The target is a transcriptional regulator from Coriobacteriaceae.

Target sequence: MPIVMRLDRVMADRKMSSLELAEKVGISPVNISRIKTGRLKGIRFSTLTAMCEALHCKPGDIIDYMSDDEYAEAFGAASGAEHDSGSSGRA

Starting binder, the first template: SDALEFVASIVKEFVRRYPGEKLIAILRFLFFAEDDDEEDEEDDELEEAALRALEAALDGGAPEETQRAARRFVRRVRRRLRRRRRQ

Here is the predicted structure of the unmutated complex.
Amino acid sequence: MPIVMRLDRVMADRKMSSLELAEKVGISPVNISRIKTGRLKGIRFSTLTAMCEALHCKPGDIIDYMSDDEYAEAFGAASGAEHDSGSSGRA
Amino acid sequence: SDALEFVASIVKEFVRRYPGEKLIAILRFLFFAEDDDEEDEEDDELEEAALRALEAALDGGAPEETQRAARRFVRRVRRRLRRRRRQ
Repeated sequence: MPIVMRLDRVMADRKMSSLELAEKVGISPVNISRIKTGRLKGIRFSTLTAMCEALHCKPGDIIDYMSDDEYAEAFGAASGAEHDSGSSGRA
Repeated sequence: SDALEFVASIVKEFVRRYPGEKLIAILRFLFFAEDDDEEDEEDDELEEAALRALEAALDGGAPEETQRAARRFVRRVRRRLRRRRRQ
């Protein structure tokens, strides 16, 4: 997935913990952790709105498109082609 | 409401910032957030506002490549919203 979450950087700049953010946004700390690690496949508009409000940031500060270097490290060097049939693991 | 206006501004910003395929990837991430187990009427309203803002921003000067990809995406989203309303 070419989308990256920059939540870790914004939280560090604001000195905001995952627990504090979870309380301000109204979601569980588990969901904050998933957002920080990119384990969510999406984020709802309501959640994104609340996060921007709590962190006083713009949506583009949190959600970004993967840079070419990041993409190459995630998918180019790992030779994902030999493991591209991994989608069968969801069955 | 203020949330509806903010959501519209989110979409406008991304349409201006990300062309073509990058925009579609962002939109998919926002509109098809299937990891959330719970949905409510507010989420549906926010998605409708986002979709209307996307259409308006495309009319406002998006490049042709972006418009083609985004209009196909809009049709897909409207389909899913109609399915959801049946519940």

Every structure and binding outcome described here comes from computational prediction, not from experiment.

## Variant 1: F29Y and D35V

Binder Phe29, in helix 2, lies against the target's Ile3, Met5, Ile63 and Lys41 to Ile43, and forms a backbone hydrogen bond with Ile43. Binder Asp35, in a loop, has no lasting partner. The model says that F29Y with D35V leaves the interface about as strong as before.

Tyr29 keeps most of these contacts, losing Ile63 but hydrogen bonding to the backbone of target Leu40, while Val35 meets target Leu40 and Arg44. The site apparently has room for a hydroxyl. The template stays.

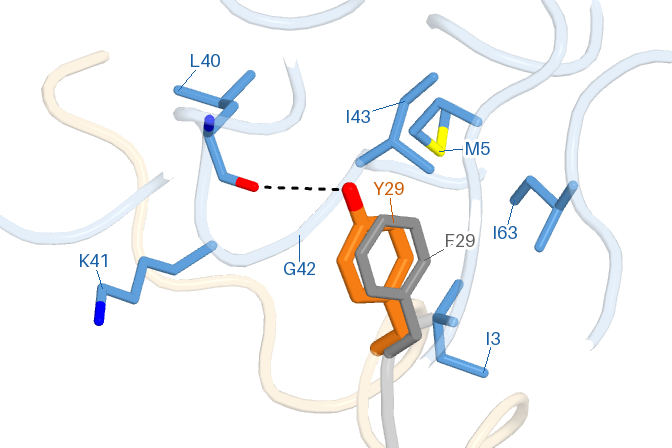
F29Y beside target Ile3, Met5, Leu40 to Ile43 and Ile63, with the old side chain gray, the new one orange and target residues blue. Each close-up shows one of several predicted models, with close polar atoms joined by dashes; the text goes by what most predictions agree on, which may be fewer bonds.

## Variant 2: F31A

Binder Phe31, in helix 2, rests against target Phe45. If the binder takes on F31A, its predicted engagement with the target is impaired.

Ala31 makes no lasting contact, and binder Glu39 loses its salt bridge to target Arg44. A methyl group probably cannot cover Phe45 as an aromatic ring does. The change is dropped.

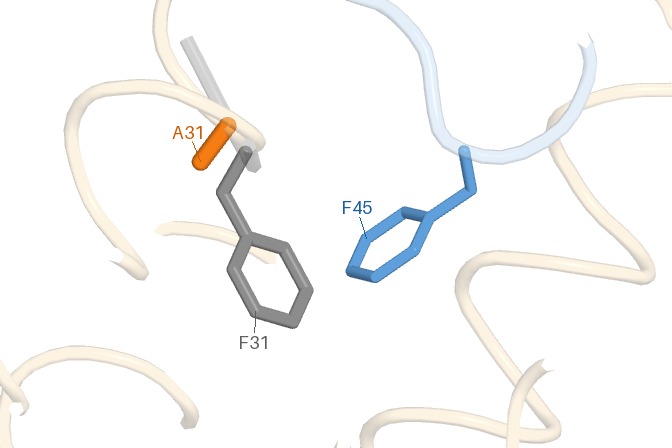
F31A with target Phe45.

## Variant 3: F6R and D35E

Binder Phe6, in helix 1, touches target Thr49, Cys52 and Pro59, while Asp35 is unengaged. Given F6R and D35E, the model expects essentially unaltered binding.

Arg6 gives up those contacts for a salt bridge with target Glu53. Glu35 reaches target Ile43, Arg44 and Thr47, hydrogen bonding to Thr47 and the Arg44 backbone. Polar gains may offset the lost nonpolar contact. Neither change is kept.

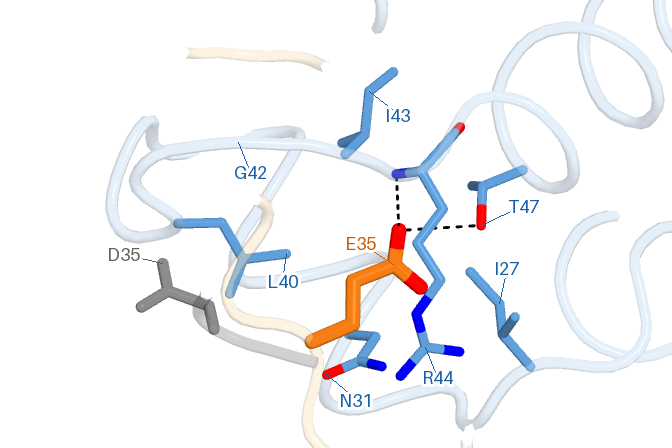
D35E near target Ile43, Arg44 and Thr47.

## Variant 4: D35A

This variant changes only the binder's unpartnered loop residue Asp35. According to the model, D35A leaves the interface intact.

Ala35 just grazes target Arg44, suggesting that the aspartate contributes little in this template, which is retained.

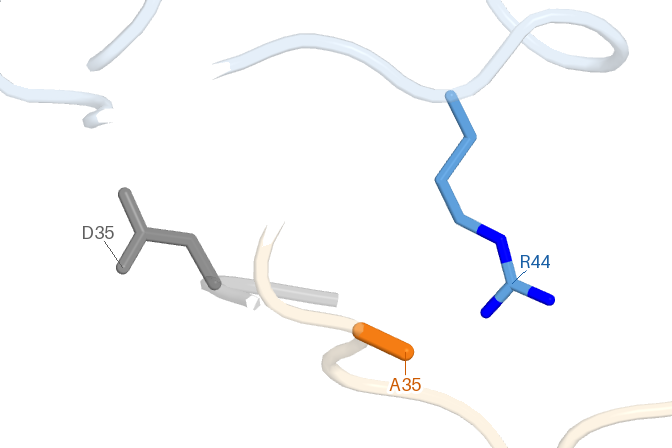
D35A near target Arg44, with the old binder superimposed on the new pose.

## Variant 5: A25S and E38S

Binder Ala25, in helix 2, touches target Tyr65, and binder loop residue Glu38 brushes target Arg44. With A25S and E38S, predicted engagement is preserved.

Ser25 has only faint contact with target Ile3 and Tyr65, but binder Ile26 now meets Tyr65. Ser38 forms a hydrogen bond through its backbone to Arg44. These small exchanges seem to balance, and the template stands.

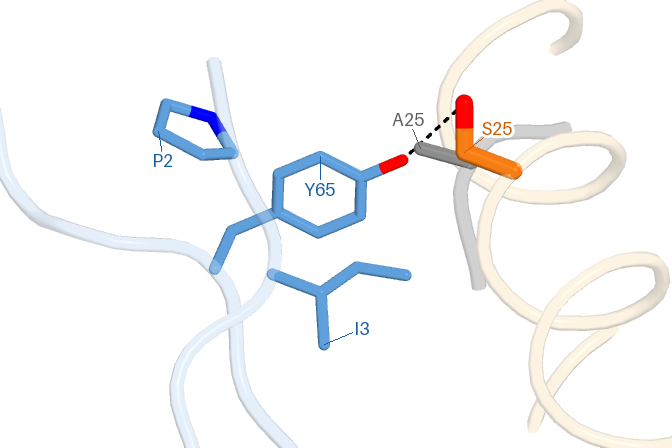
A25S with target Pro2, Ile3 and Tyr65.

## Variant 6: E38V and A50S

Binder Glu38 lies at the fringe of target Arg44, and binder Ala50, in helix 3, sits against target Phe45. Given E38V and A50S, the model expects diminished binding.

Val38 still only brushes Arg44 and Ser50 still meets Phe45, but binder Glu39 loses its salt bridge to Arg44. That loss, or a hydroxyl placed against a nonpolar ring, could be responsible. Both changes are discarded.

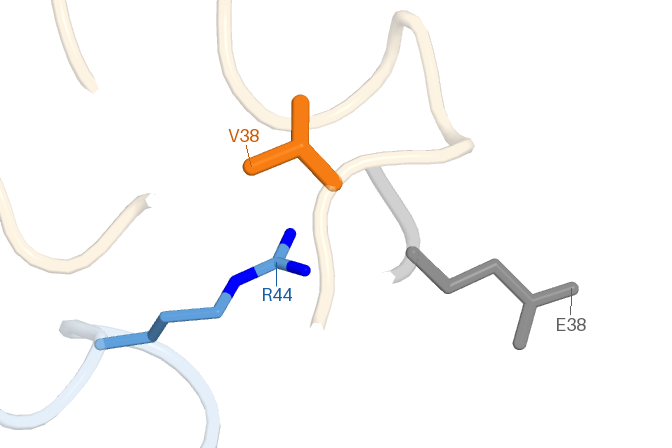
E38V with target Arg44.

## Variant 7: F29M and E47R

Binder Phe29 spans the target's Ile3, Met5, Ile63 and Lys41 to Ile43. Binder Glu47, in helix 3, hardly reaches target Phe45. The model says that F29M with E47R strengthens the interface.

Met29 touches less, mainly Ile3 and Gly42, but keeps the backbone bond to Ile43. Binder Ile26 gains target Ile63 and Tyr65, and binder Lys22 gains a backbone hydrogen bond to Tyr65. Arg47 lies against Phe45 despite the nearby positive charge of target Arg44.

Flexible methionine may let helix 2 settle closer, or arginine's long chain may help cover Phe45; the pair does not separate these effects. This variant becomes the template.

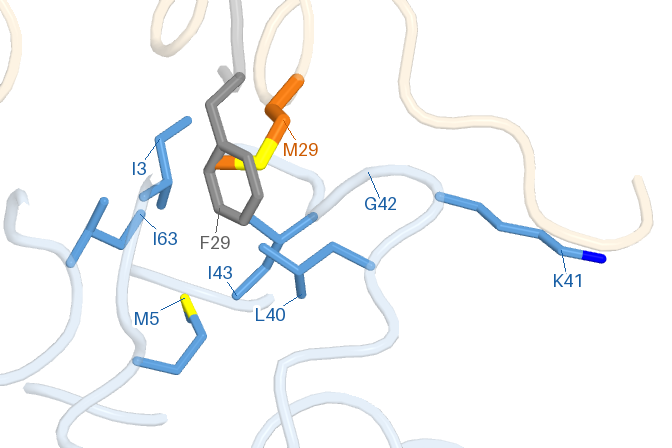
F29M among target Ile3, Met5, Leu40 to Ile43 and Ile63.

## Variant 8: V7R and E13D

In the binder's helix 1, Val7 touches target Phe45, and Glu13 skims target Lys58, Pro59 and Gly60. If the binder takes on V7R and E13D, its predicted engagement is severely impaired.

The model cannot place this binder reliably, so new contacts cannot be assigned. A large charged residue in the nonpolar group around Phe45 is a plausible cause, although aspartate may also destabilize the helix. The template is unchanged.

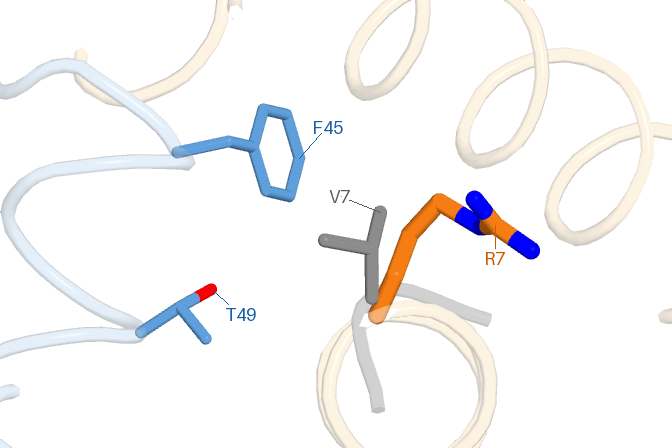
V7R with target Phe45 and Thr49.

## Variant 9: F6L and A33G

Binder Phe6 covers target Thr49, Cys52 and Pro59, and binder loop residue Ala33 lies along target Gly42 to Arg44. Given F6L and A33G, the model expects weaker binding.

Leu6 touches Thr49 and Glu53, losing Cys52 and Pro59 without the salt bridge that arginine supplied. Gly33 retains only slight contact, and binder Ile10 leaves target Phe45. Either smaller residue could loosen the fit, and neither is carried forward.

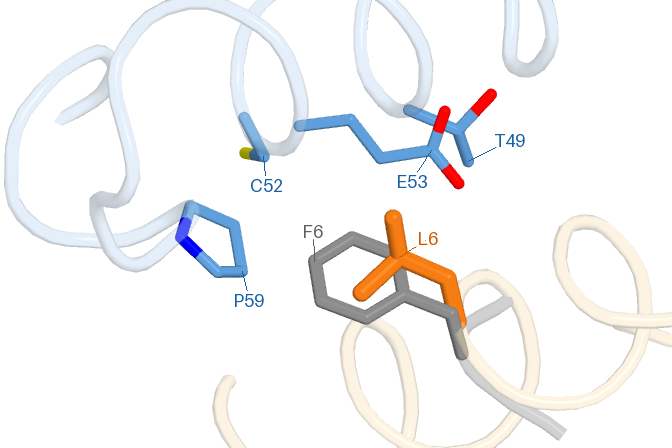
F6L with target Thr49, Cys52, Glu53 and Pro59.

## Variant 10: F14Q and F31H

Binder Phe14, in helix 1, rests on target Pro59, and binder Phe31 on target Phe45. The model says that F14Q with F31H greatly weakens the interface.

No dependable binding arrangement emerges. Both changes put polar groups against nonpolar surfaces, which probably costs hydrophobic burial, though their separate shares are unknown. The template keeps both phenylalanines.

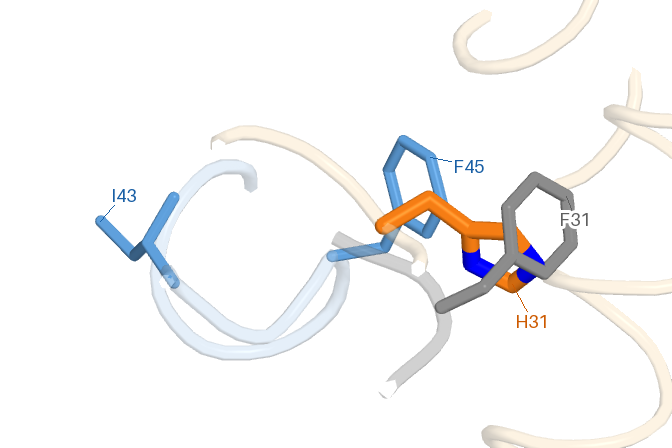
F31H with target Ile43 and Phe45.

## Variant 11: E34D and A69L

Neither binder Glu34, in the loop, nor binder Ala69, in helix 4, has a persistent target contact. With E34D and A69L, predicted engagement is enhanced.

Asp34 comes just within reach of target Arg44, and Leu69 stays off the interface. The contacts do not explain the gain. This variant becomes the template.

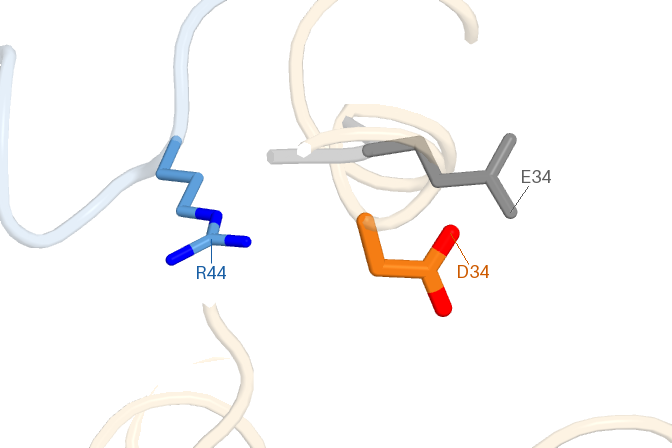
E34D with target Arg44.

## Variant 12: M29Y and E38W

In this template, binder Met29 touches target Ile3 and Met5 and shares a backbone bond with Ile43, while binder Glu38 brushes target Arg44. Given M29Y and E38W, the model expects diminished binding.

Tyr29 adds contact with target Lys41 to Ile43, and Trp38 finds no stable partner. Broader contact thus does not ensure a better prediction. Methionine may suit this site better than a ring, but the tryptophan could equally be the cause. The template remains.

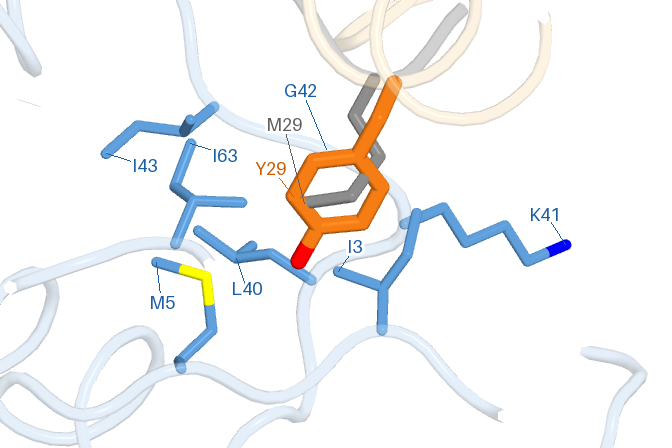
M29Y among target Ile3, Met5, Leu40 to Ile43 and Ile63.

## Variant 13: F6I and V11M

In helix 1, binder Phe6 touches target Thr49, Cys52 and Pro59, and binder Val11 touches target Phe45. The model says that F6I with V11M weakens the interface sharply.

Ile6, like leucine, meets only Thr49 and Glu53. Met11 keeps Phe45, but binder Ile10 loses it, binder Phe14 leaves Pro59, and binder Ile26 leaves target Ile63. Helix 1 appears to shift, and new contacts, including a salt bridge from binder Asp40 to target Arg44, do not compensate. Both changes are dropped.

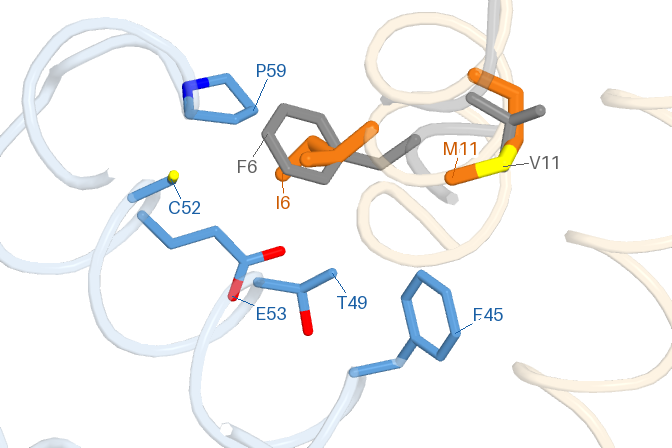
F6I and V11M with target Phe45, Thr49, Cys52, Glu53 and Pro59.

## Variant 14: E21K and A50Q

Binder Glu21, in helix 2, grazes target Tyr65, and binder Ala50 adjoins target Phe45. If the binder takes on E21K and A50Q, its engagement is predicted to suffer.

Lys21 and Gln50 keep those same partners. However, binder Phe6 moves from target Cys52 and Pro59 toward Glu53, and binder Leu30 loses target Ile43. Together with the serine variant, this hints that position 50 prefers a small nonpolar residue, though neither variant tests it alone. The template stands.

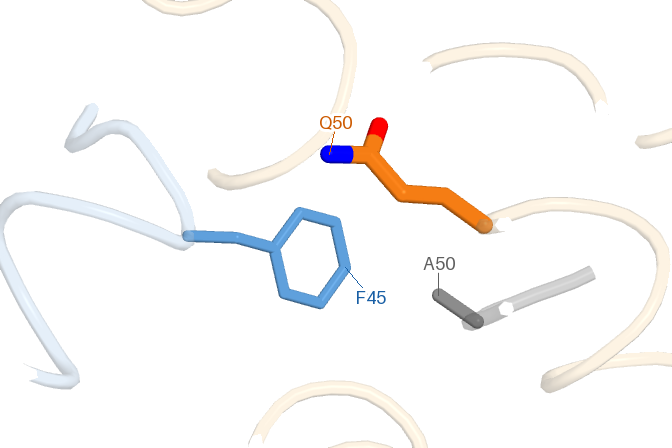
A50Q with target Phe45.

## Variant 15: Y18T and D43F

Binder Tyr18, in a loop, hydrogen bonds to target Asp64 and leans on Tyr65. Binder Asp43, in helix 3, forms a salt bridge with target Arg44 and a hydrogen bond with Ser46. Given Y18T and D43F, the model expects greatly diminished binding.

The binder's position becomes too uncertain to describe. Threonine is probably too short to replace tyrosine, and phenylalanine cannot supply the carboxylate's polar bonds. Neither change is kept.

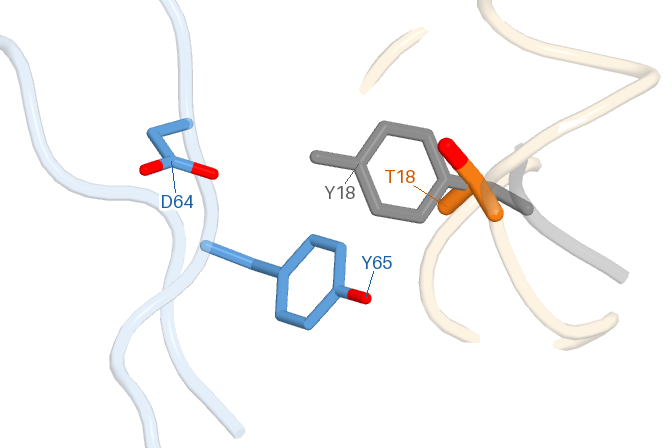
Y18T with target Asp64 and Tyr65.

## Variant 16: D43E

Binder Asp43 pairs with target Arg44 and Ser46. The model says that D43E strengthens the interface.

Glu43 loses the salt bridge but lies against Arg44 and Phe45, keeps the Ser46 hydrogen bond, and adds bonds to the backbone of Phe45 and Ser46. The extra methylene probably lets the carboxylate reach the free amide groups at the start of this target helix. Elsewhere, binder Glu13 bonds to the backbone of target Gly60, and binder Asp35 pairs with target Lys41. The change is adopted.

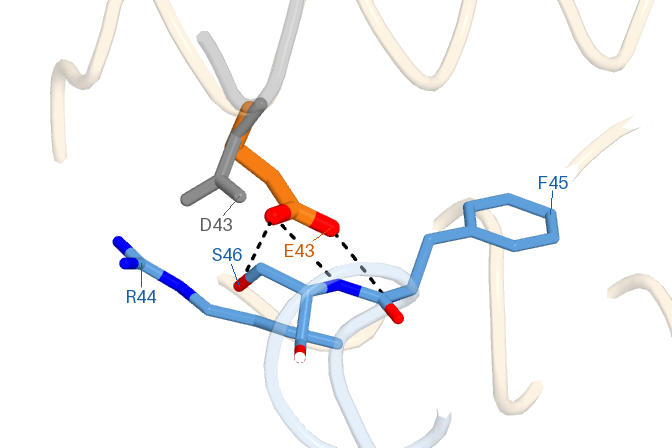
D43E with target Arg44, Phe45 and Ser46.

## What the predictions favor

The best design carries F29M, E34D, D43E, E47R and A69L, and its predicted binding is far better than that of the starting binder.

Final sequence: SDALEFVASIVKEFVRRYPGEKLIAILRMLFFADDDDEEDEEEDELREAALRALEAALDGGAPEETQRLARRFVRRVRRRLRRRRRQ

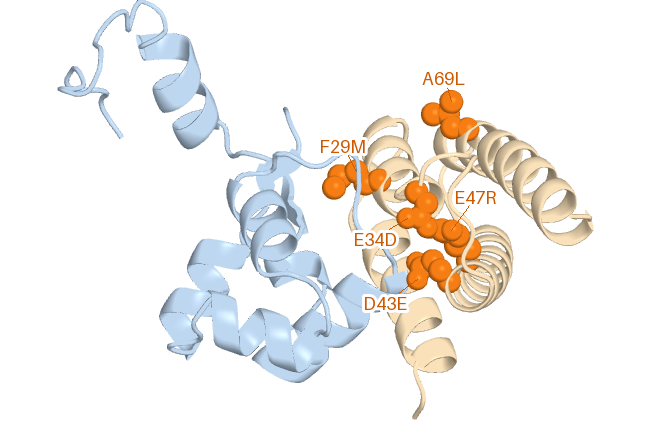
The final complex, with the target pale blue, the binder pale orange and side chains that differ from the start as orange spheres.

The predictions favor a largely nonpolar enclosure for target Phe45, built from binder Val7, Ile10, Val11, Leu30, Phe31, Leu46 and Ala50, with Arg47 alongside. Phe31 has the most direct support. Binder Phe6 and Phe14 cover the neighboring surface around target Pro59. Along the target's strands, binder Tyr18, Lys22 and Ile26 engage Ile63 to Tyr65, while Met29 touches Ile3 and bonds backbone to backbone with Ile43.

The polar edge favors acidic binder residues near target Lys41 and Arg44, and especially glutamate at position 43, long enough to reach the backbone of target Phe45 and Ser46. Binder position 35 tolerates varied side chains.

The predictions argue against shrinking Phe31. Less certainly, because the changes came in pairs, they disfavor leucine or isoleucine at position 6, polar or charged residues at 7, 14, 31 and 50, and removing the polar bonds made at 18 and 43.